# Nanobody substitutions at the interface with a NigD-like domain

The target was a NigD-like C-terminal beta sandwich domain-containing protein from Muribaculaceae.

Target sequence: MSLSSAIKYRLAASAVVLLSLCSCGEDGVDGPVEMTCTDLVTFAGNVGERATFTFQKMDDSPEITLTAQSALASDDIEAGTRLLISYIPEGNQAYVSGPVTLLGGRVVTQSAITTEWRDEYDAWDKDKVYVYSAWRTGSYLNVHVRLTYSSEPRIFCLAADPATLDSAWPDVYLVHVIDGDVDNHDRAYYASFDISEVWSRPSTEGIRLHVANSNLDKQIFTFAKGL

Starting nanobody, numbered sequentially along the chain: QVQLQESGGGLVQPGGSLRLSCAASGFDEDPYYMSWVRQAPGEGREWVSVINMDIGFKYYVDSVKGRFTIARDNVKNTLYLLMDSLKSDDTAVYYCAKNTLDDGGLLLRYWGQGTQVTVSS

The two are predicted to dock like this:
Amino acid sequence: MSLSSAIKYRLAASAVVLLSLCSCGEDGVDGPVEMTCTDLVTFAGNVGERATFTFQKMDDSPEITLTAQSALASDDIEAGTRLLISYIPEGNQAYVSGPVTLLGGRVVTQSAITTEWRDEYDAWDKDKVYVYSAWRTGSYLNVHVRLTYSSEPRIFCLAADPATLDSAWPDVYLVHVIDGDVDNHDRAYYASFDISEVWSRPSTEGIRLHVANSNLDKQIFTFAKGL
Amino acid sequence: QVQLQESGGGLVQPGGSLRLSCAASGFDEDPYYMSWVRQAPGEGREWVSVINMDIGFKYYVDSVKGRFTIARDNVKNTLYLLMDSLKSDDTAVYYCAKNTLDDGGLLLRYWGQGTQVTVSS
């Protein structure tokens, strides 16, 4: 495992979840032959024959605009959609706006933070998650987790405790509840939650994220509003 | 466990064609992307082509553009590389490879055993 990968996993396992936005690198004997990057981005629409994506590396970092080699042809992917993309930066420099060779992408689980508490959220901690990382980019709270595989319905969303919305540090819960039978293995998922309804409030100085997790010493992680 | 098995390699004359196949099996139902990587004698590994069906993107290294076509049959869970107008410089072992989301990086974690392509007059 490369140093950047080890740092990501160790910090996620033992401390405040580190913001690890891009896995750019050339790894050992069986790794990629060129620099490749993987980032959660927003599809910003096609400009001519080229798809464009925007993202911030972390927190309130400057926005980066990536331009792919071709347009997205899918009718189901609209501007504003959050995707995990993998790409080779032209010019071999990560985190710089410009053209990229897109290798792949996946629409990730995404929703806006809920500020109305529903009864089913009371079981928010029933089905624990394995946390690789959680990080904020602008008005998004992003997670990389493993979830128990199930063909049954599940709730997976971000919900704020309404009683805390006017406080300096609203309490926010990663709700994960599987309804029914589960499999004996798990799968990796990325998800991206629009937290602007909470984050934009004048009272908000940050959030306390509650995660019922199977692998970290802490269940509460803080994200401070900067500047 | 994901398993990848290549086939379709062989000896072919310059200008000829081959179709490589890669059968994928196992419980990784939603591959992030799949790729063909080649290694010529005494050379490093080179990306040849990549496909991701979720958003419809394909990649080809410049030396094969217009000559090679990557395709995937989702029903058969099989990856193809159609190679036309073959040149001696295409002589290599061709590997099928697949990525994972588990560590957040782009690692080619699953590789087939490779299939030899030899272009020789």

All structures and binding outcomes described here were computed, and none was measured.

## CDR1, CDR2 and neighboring CDR3 contacts

Design 1, P31Q/V50L, ranked far lower than the starting nanobody, which served as the template until another design outranked it. In the template, the backbone of CDR1 residue P31 hydrogen-bonded to target R106, and V50 in CDR2 lay against target L103. The variant had no reliable binding pose. Removing proline may have loosened the loop, or the longer leucine may have crowded L103.

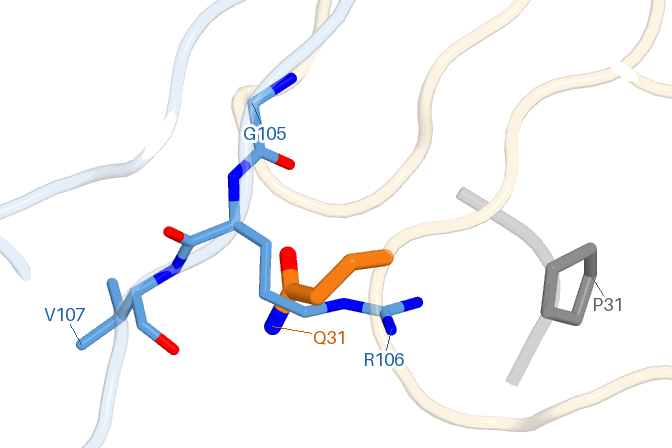
P31Q overlaid on the template pose near target G105, R106 and V107, with the old side chain in gray, the new one in orange and target residues in blue. The close-ups each come from a single predicted structure, whose polar contacts are dashed; only those that persist from model to model count as bonds in the text.

Design 2 carried Y32E/L101Y/G104Y and ranked far below the template. Binder Y32 had rested on target L84, S86, G105 and R106, with hydrogen bonds to L84 and S86. In CDR3, L101 had covered target A188 and Y190, while binder G104 only grazed the surface. The new complex was too uncertain to interpret, but a charge in place of the ring at 32 and added bulk in CDR3 were both plausible costs.

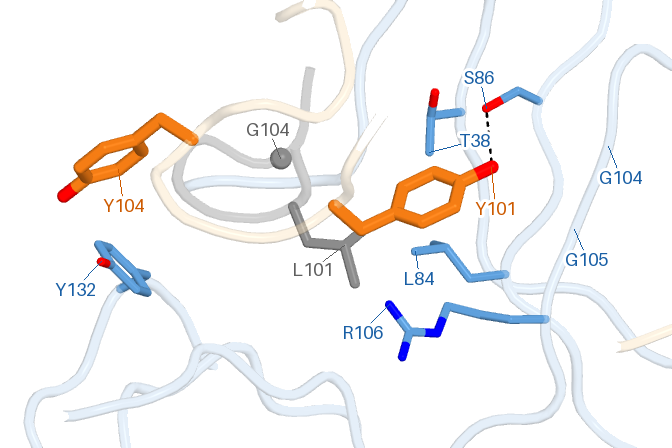
L101Y and G104Y, shown with target T38, L84, S86 and Y132.

With I55Y/L107R, design 3 also ranked far lower. In CDR2, I55 had occupied a largely nonpolar patch formed by target L72, I77, L102, G104 and G105, whereas L107 in CDR3 had only brushed target D27. No dependable pose emerged. Tyrosine may have been too large for the patch, although the arginine could also have contributed.

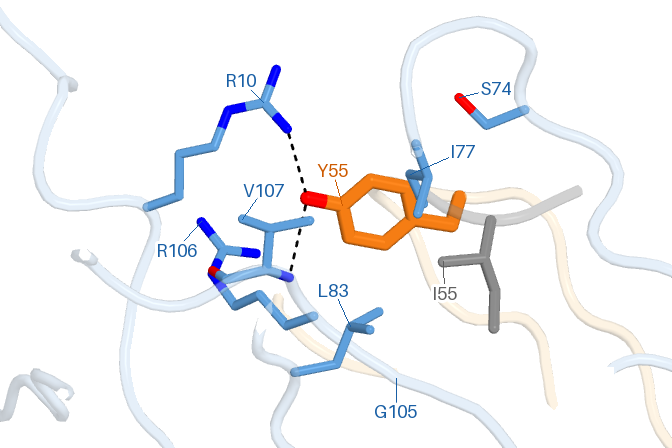
I55Y among target S74, I77, L83 and R106.

The substitutions P31Q/Y32D/D102E put design 4 far lower in the ranking. Besides altering the CDR1 residues that met target R106, they lengthened binder D102, which had touched target A188. The nanobody could not be placed with any certainty. A short, charged aspartate was probably a poor replacement for the Y32 ring lying across the target strands.

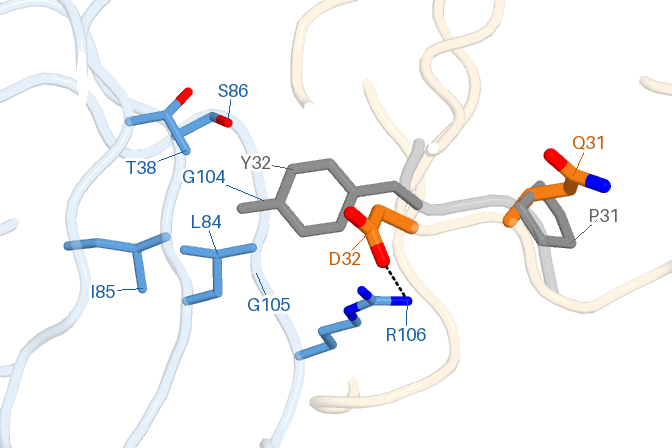
Y32D and P31Q beside target L84, I85, S86 and R106.

Design 5, F27D/D30E/I55V, ranked lower than the template. Binder positions 27 and 30 lost their marginal contacts with target R187 and R106, respectively. V55 still met target I77 and G105 but no longer reached L72, L102 or G104, suggesting that valine underfilled the patch. The pose also moved, bringing binder W47 onto target I88 while breaking the backbone hydrogen bonds from binder P31 and L101 to target R106 and H144.

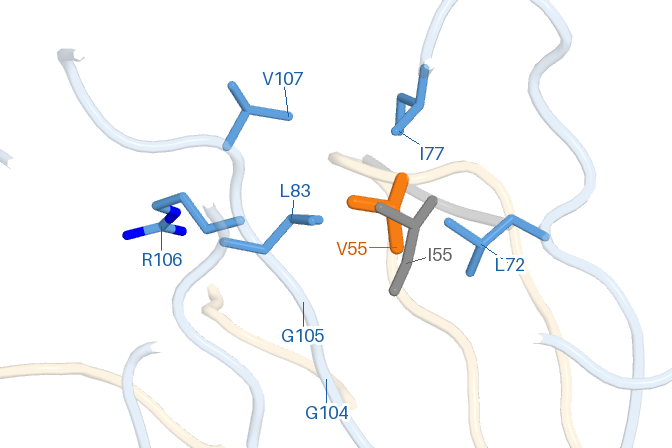
I55V with target L72, I77, G104 and G105.

Design 6 combined F27M/Y32T/L106N and ranked far lower. Binder F27 had been peripheral, but Y32 had been central, and L106 in CDR3 had leaned on target T36 and S86. Without a trustworthy pose the cause remained open, though smaller polar residues at 32 and 106 would be expected to cover less of the target strands.

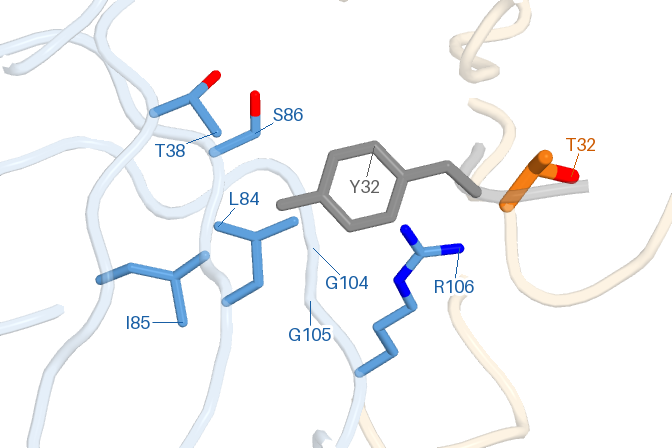
Y32T near target L84, S86, G105 and R106.

For design 7, V50Y/D54L/F57I, the rank was again far lower. In the template's CDR2, V50 had contacted target L103, D54 had formed a salt bridge with target R106, and F57 had spread over the target's A68–L72 loop and L102. The variant's placement was unresolved. Loss of the charge pair, loss of the broad ring and crowding at position 50 could each have mattered.

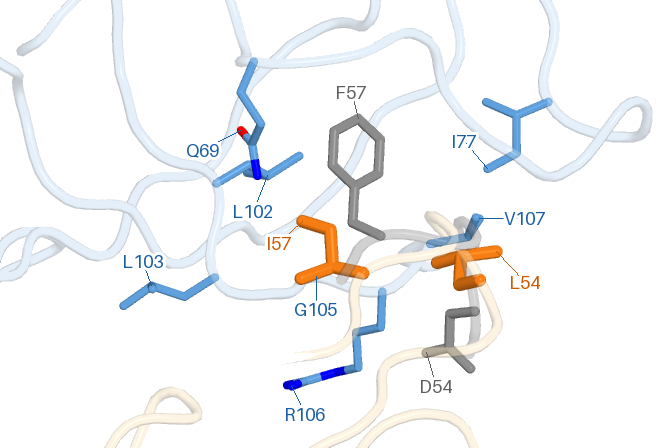
F57I and D54L with target Q69, I77, L102 and R106.

Design 8 introduced E29Y/P31V/I55V and ranked far below the template. Binder E29 had lain against target R187, P31 had bonded to target R106, and I55 had filled the nonpolar patch. No credible complex was predicted. I55V had also appeared in the milder setback of design 5, so the accompanying CDR1 substitutions probably added to the damage here.

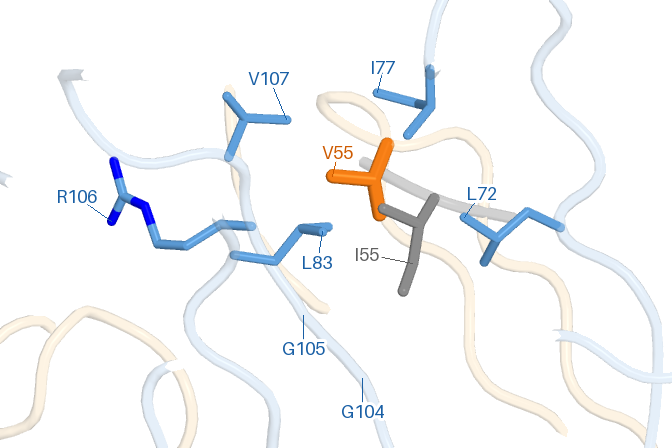
I55V beside target L72, I77, L83 and G105.

## The target strand around L103

The single substitution N99F ranked design 9 lower than the template. Neither asparagine nor phenylalanine at this CDR3 position made a persistent target contact. The nanobody nevertheless shifted: its W47 and Y59 gained target I88 and Q69, Y32 and N52 lost their packing against target L84 and G105, and P31 lost its bond to target R106. The ring may have disturbed the neighboring loops without finding a surface of its own.

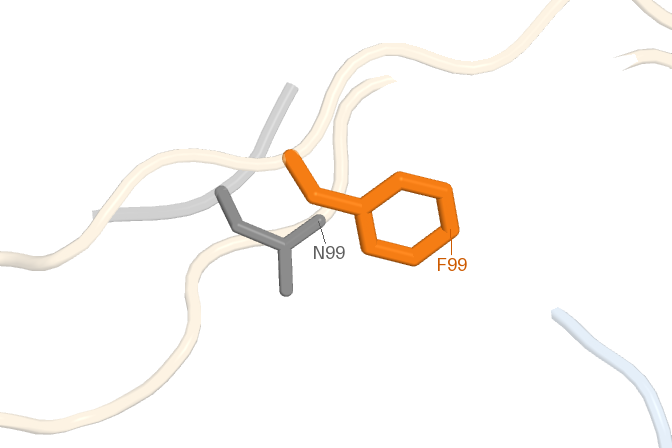
N99F, with no target residue close enough to be drawn.

Design 10, Y32F/Y33G/N99F, ranked far higher and became the template. F32 lacked the tyrosine hydroxyl for hydrogen bonding, but retained the packing against target L84, S86, G105 and R106 and extended it to I85 and G104. Binder Y33 had covered target L103; G33 scarcely reached it, and F99 now took over that contact. In the shifted pose, binder G56 formed a main-chain hydrogen bond with target A73, and I55 and W47 gained target R106 and I88, although the P31 bond was lost.

Because N99F alone had ranked lower, the gain required one or both CDR1 substitutions. A reasonable inference was that removing the Y33 side chain made room for F99 to reach the target leucine, a good nonpolar partner for its ring.

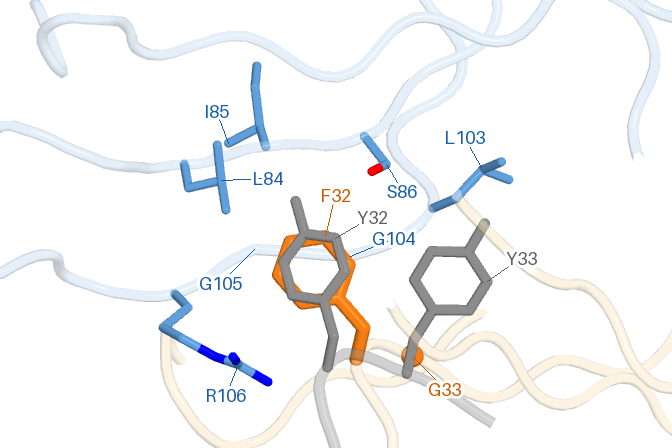
Y32F and Y33G against target L84–S86 and L103–R106.

Design 11 added G33L/Y59N/G105A and ranked far lower than this new template. Binder Y59 had rested on target Q69, while the two glycines had made only glancing contacts, G33 near target L103 and binder G105 near target T38, H144 and Y190. The variant gave no well-defined pose. Leucine may have refilled the space opened at 33, and asparagine offered Q69 less surface than tyrosine had.

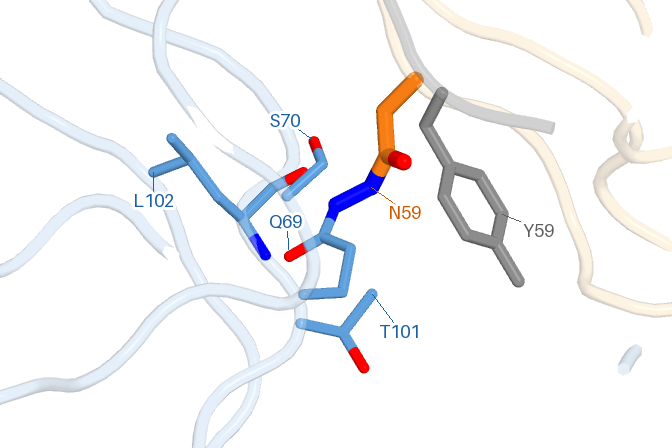
Y59N near target Q69, S70, T101 and L102.

## The target's A68–S74 loop and the CDR3 edge

With F57Y/L106Y, design 12 ranked higher, and both substitutions were carried forward in the template. Like phenylalanine, Y57 lay against target S70, L72 and L102, but it also reached A68 and hydrogen-bonded to the backbone of Q69 and S70. Binder position 106 merely exchanged a faint contact with target S23 for one with S20. A hydroxyl able to satisfy exposed loop backbone was the likelier source of the gain, though neither substitution was tested alone.

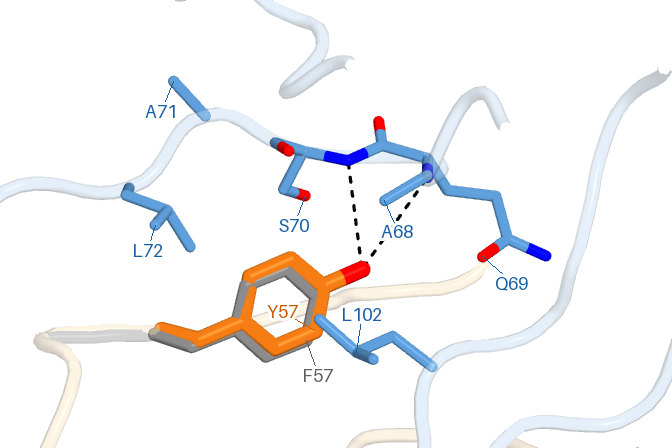
F57Y alongside target A68–L72 and L102.

Design 13, F99I/G105Y/R109K, ranked lower. I99 still touched target L103, and binder Y105 gained target Y132. R109 had hydrogen-bonded to target T36 and the E34 backbone; K109 kept the T36 bond, lost the other and formed a salt bridge with target D27. Elsewhere, binder Y57 lost its bonds to target Q69 and S70, suggesting that the new CDR3 contacts came at the expense of the CDR2 fit.

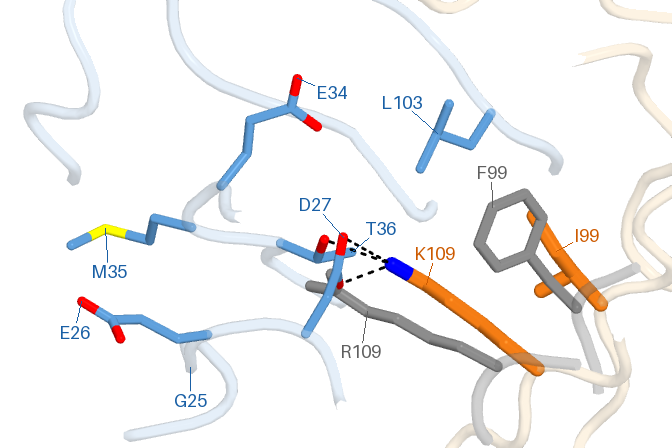
R109K and F99I with target D27, E34, T36 and L103.

The pair G56W/F99K left design 14 ranked below the template. W56 preserved the main-chain bond to target A73, added packing against A73 and S74, and hydrogen-bonded to S74. K99, however, lay against target S86 instead of L103, the pose shifted, and binder F32 and Y57 lost their bonds to the backbone of target G105 and Q69, respectively. These losses apparently outweighed the surface added by tryptophan.

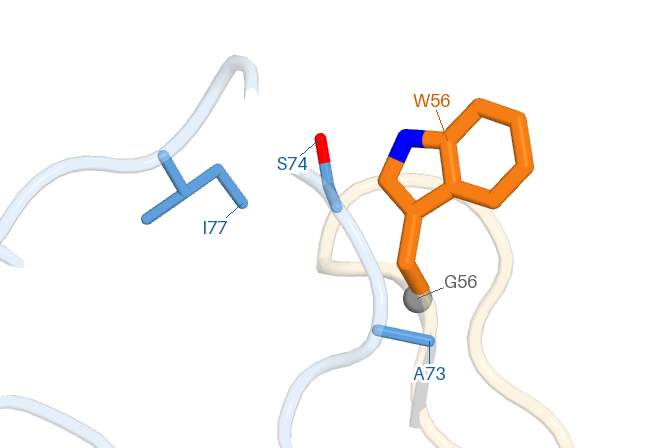
G56W next to target A73, S74 and I77.

Design 15 altered CDR3 with G104P/G105A/L107Y and ranked far lower. Both binder glycines had skimmed target H144 and Y190. P104 now pressed on target Y132, A105 grazed target I7, and Y107 met target T38 in place of the leucine's partners, T36 and S86. Hydrogen bonds from binder W47 to target E34 and from Y57 to target Q69 and S70 disappeared. A stiffer, bulkier CDR3 may have kept the rest of the nanobody from seating fully.

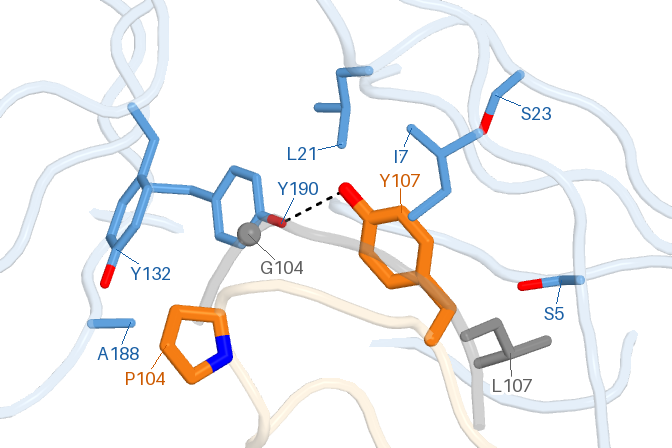
L107Y and G104P, shown with target I7, L21, Y132 and Y190.

## The target backbone at G104 and G105

Design 16, F32V/G33Q/D103K, ranked far lower than the template. F32 had spanned target L84–S86 and G104–R106, whereas V32 made no lasting contact. Q33 reached target G104 and bonded to the G105 backbone, and binder position 103 moved its backbone hydrogen bond from target H144 to Y132. As the pose changed, binder Y57 again lost its loop bonds. The glutamine contacts seemingly could not replace those of the aromatic ring.

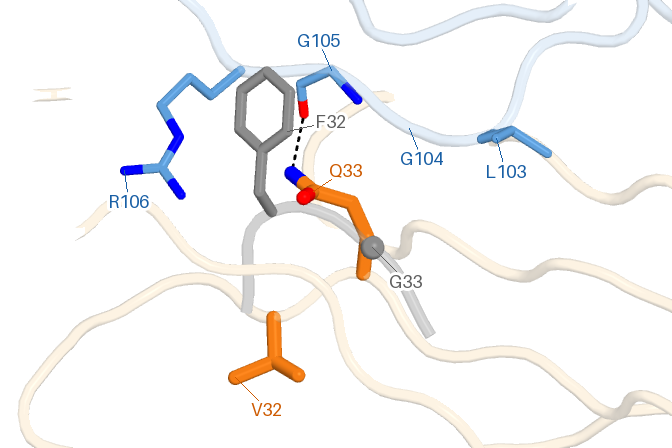
F32V and G33Q near target L103–R106, with the template nanobody overlaid on the new pose.

Design 17 carried N52I alone and ranked higher, becoming the template. N52 had touched target G104 and hydrogen-bonded to the G105 backbone. I52 gave up that bond but lay along target L102, L103, G104 and G105. The gain belonged to this substitution, probably because a branched nonpolar side chain covered the leucines and the flat glycine stretch better than a small amide did.

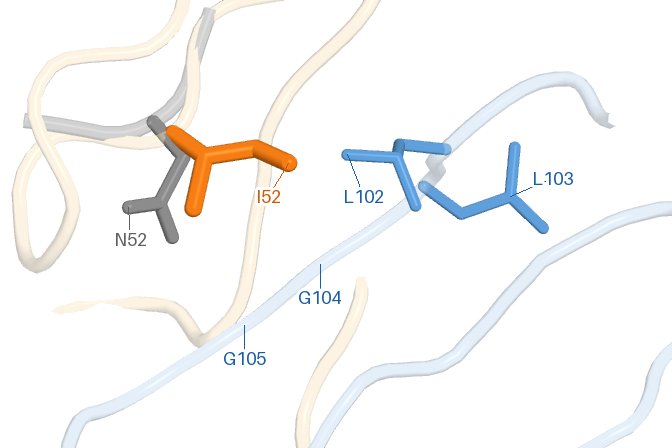
N52I against target L102, L103, G104 and G105.

## The complete interface

Design 17 was the best overall and ranked far higher than the starting nanobody. It carried Y32F/Y33G/N52I/F57Y/N99F/L106Y, and its interface was predicted with confidence.

Final sequence: QVQLQESGGGLVQPGGSLRLSCAASGFDEDPFGMSWVRQAPGEGREWVSVIIMDIGYKYYVDSVKGRFTIARDNVKNTLYLLMDSLKSDDTAVYYCAKFTLDDGGYLLRYWGQGTQVTVSS

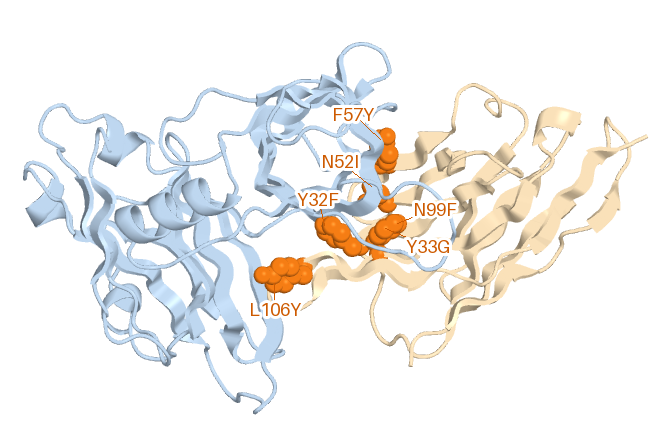
The whole final complex, with the target in pale blue, the binder in pale orange and side chains that differ from the start as orange spheres.

The predictions favored nonpolar coverage of the target's L102–R106 strand and its neighbors. On the binder, this meant phenylalanine at 32, isoleucine at 52 and 55, and W47, V50 and F99 around target L103, with F99 favored only alongside F32 and the small G33. Polar contacts bordered this core: tyrosine at 57 and the backbones of G56 and K58 bonded to the target's Q69–A73 segment, while binder R45 and R109 paired with target D27, and R45 also with E34.

The predictions disfavored designs with small or charged residues at binder position 32, larger residues replacing G33, valine or tyrosine at 55, isoleucine or lysine replacing F99, or substitutions of the CDR3 glycines at 104 and 105, although all of these were tested only in combinations. New peripheral contacts did not pay off when the hydrogen bonding of Y57 to the target loop was disrupted.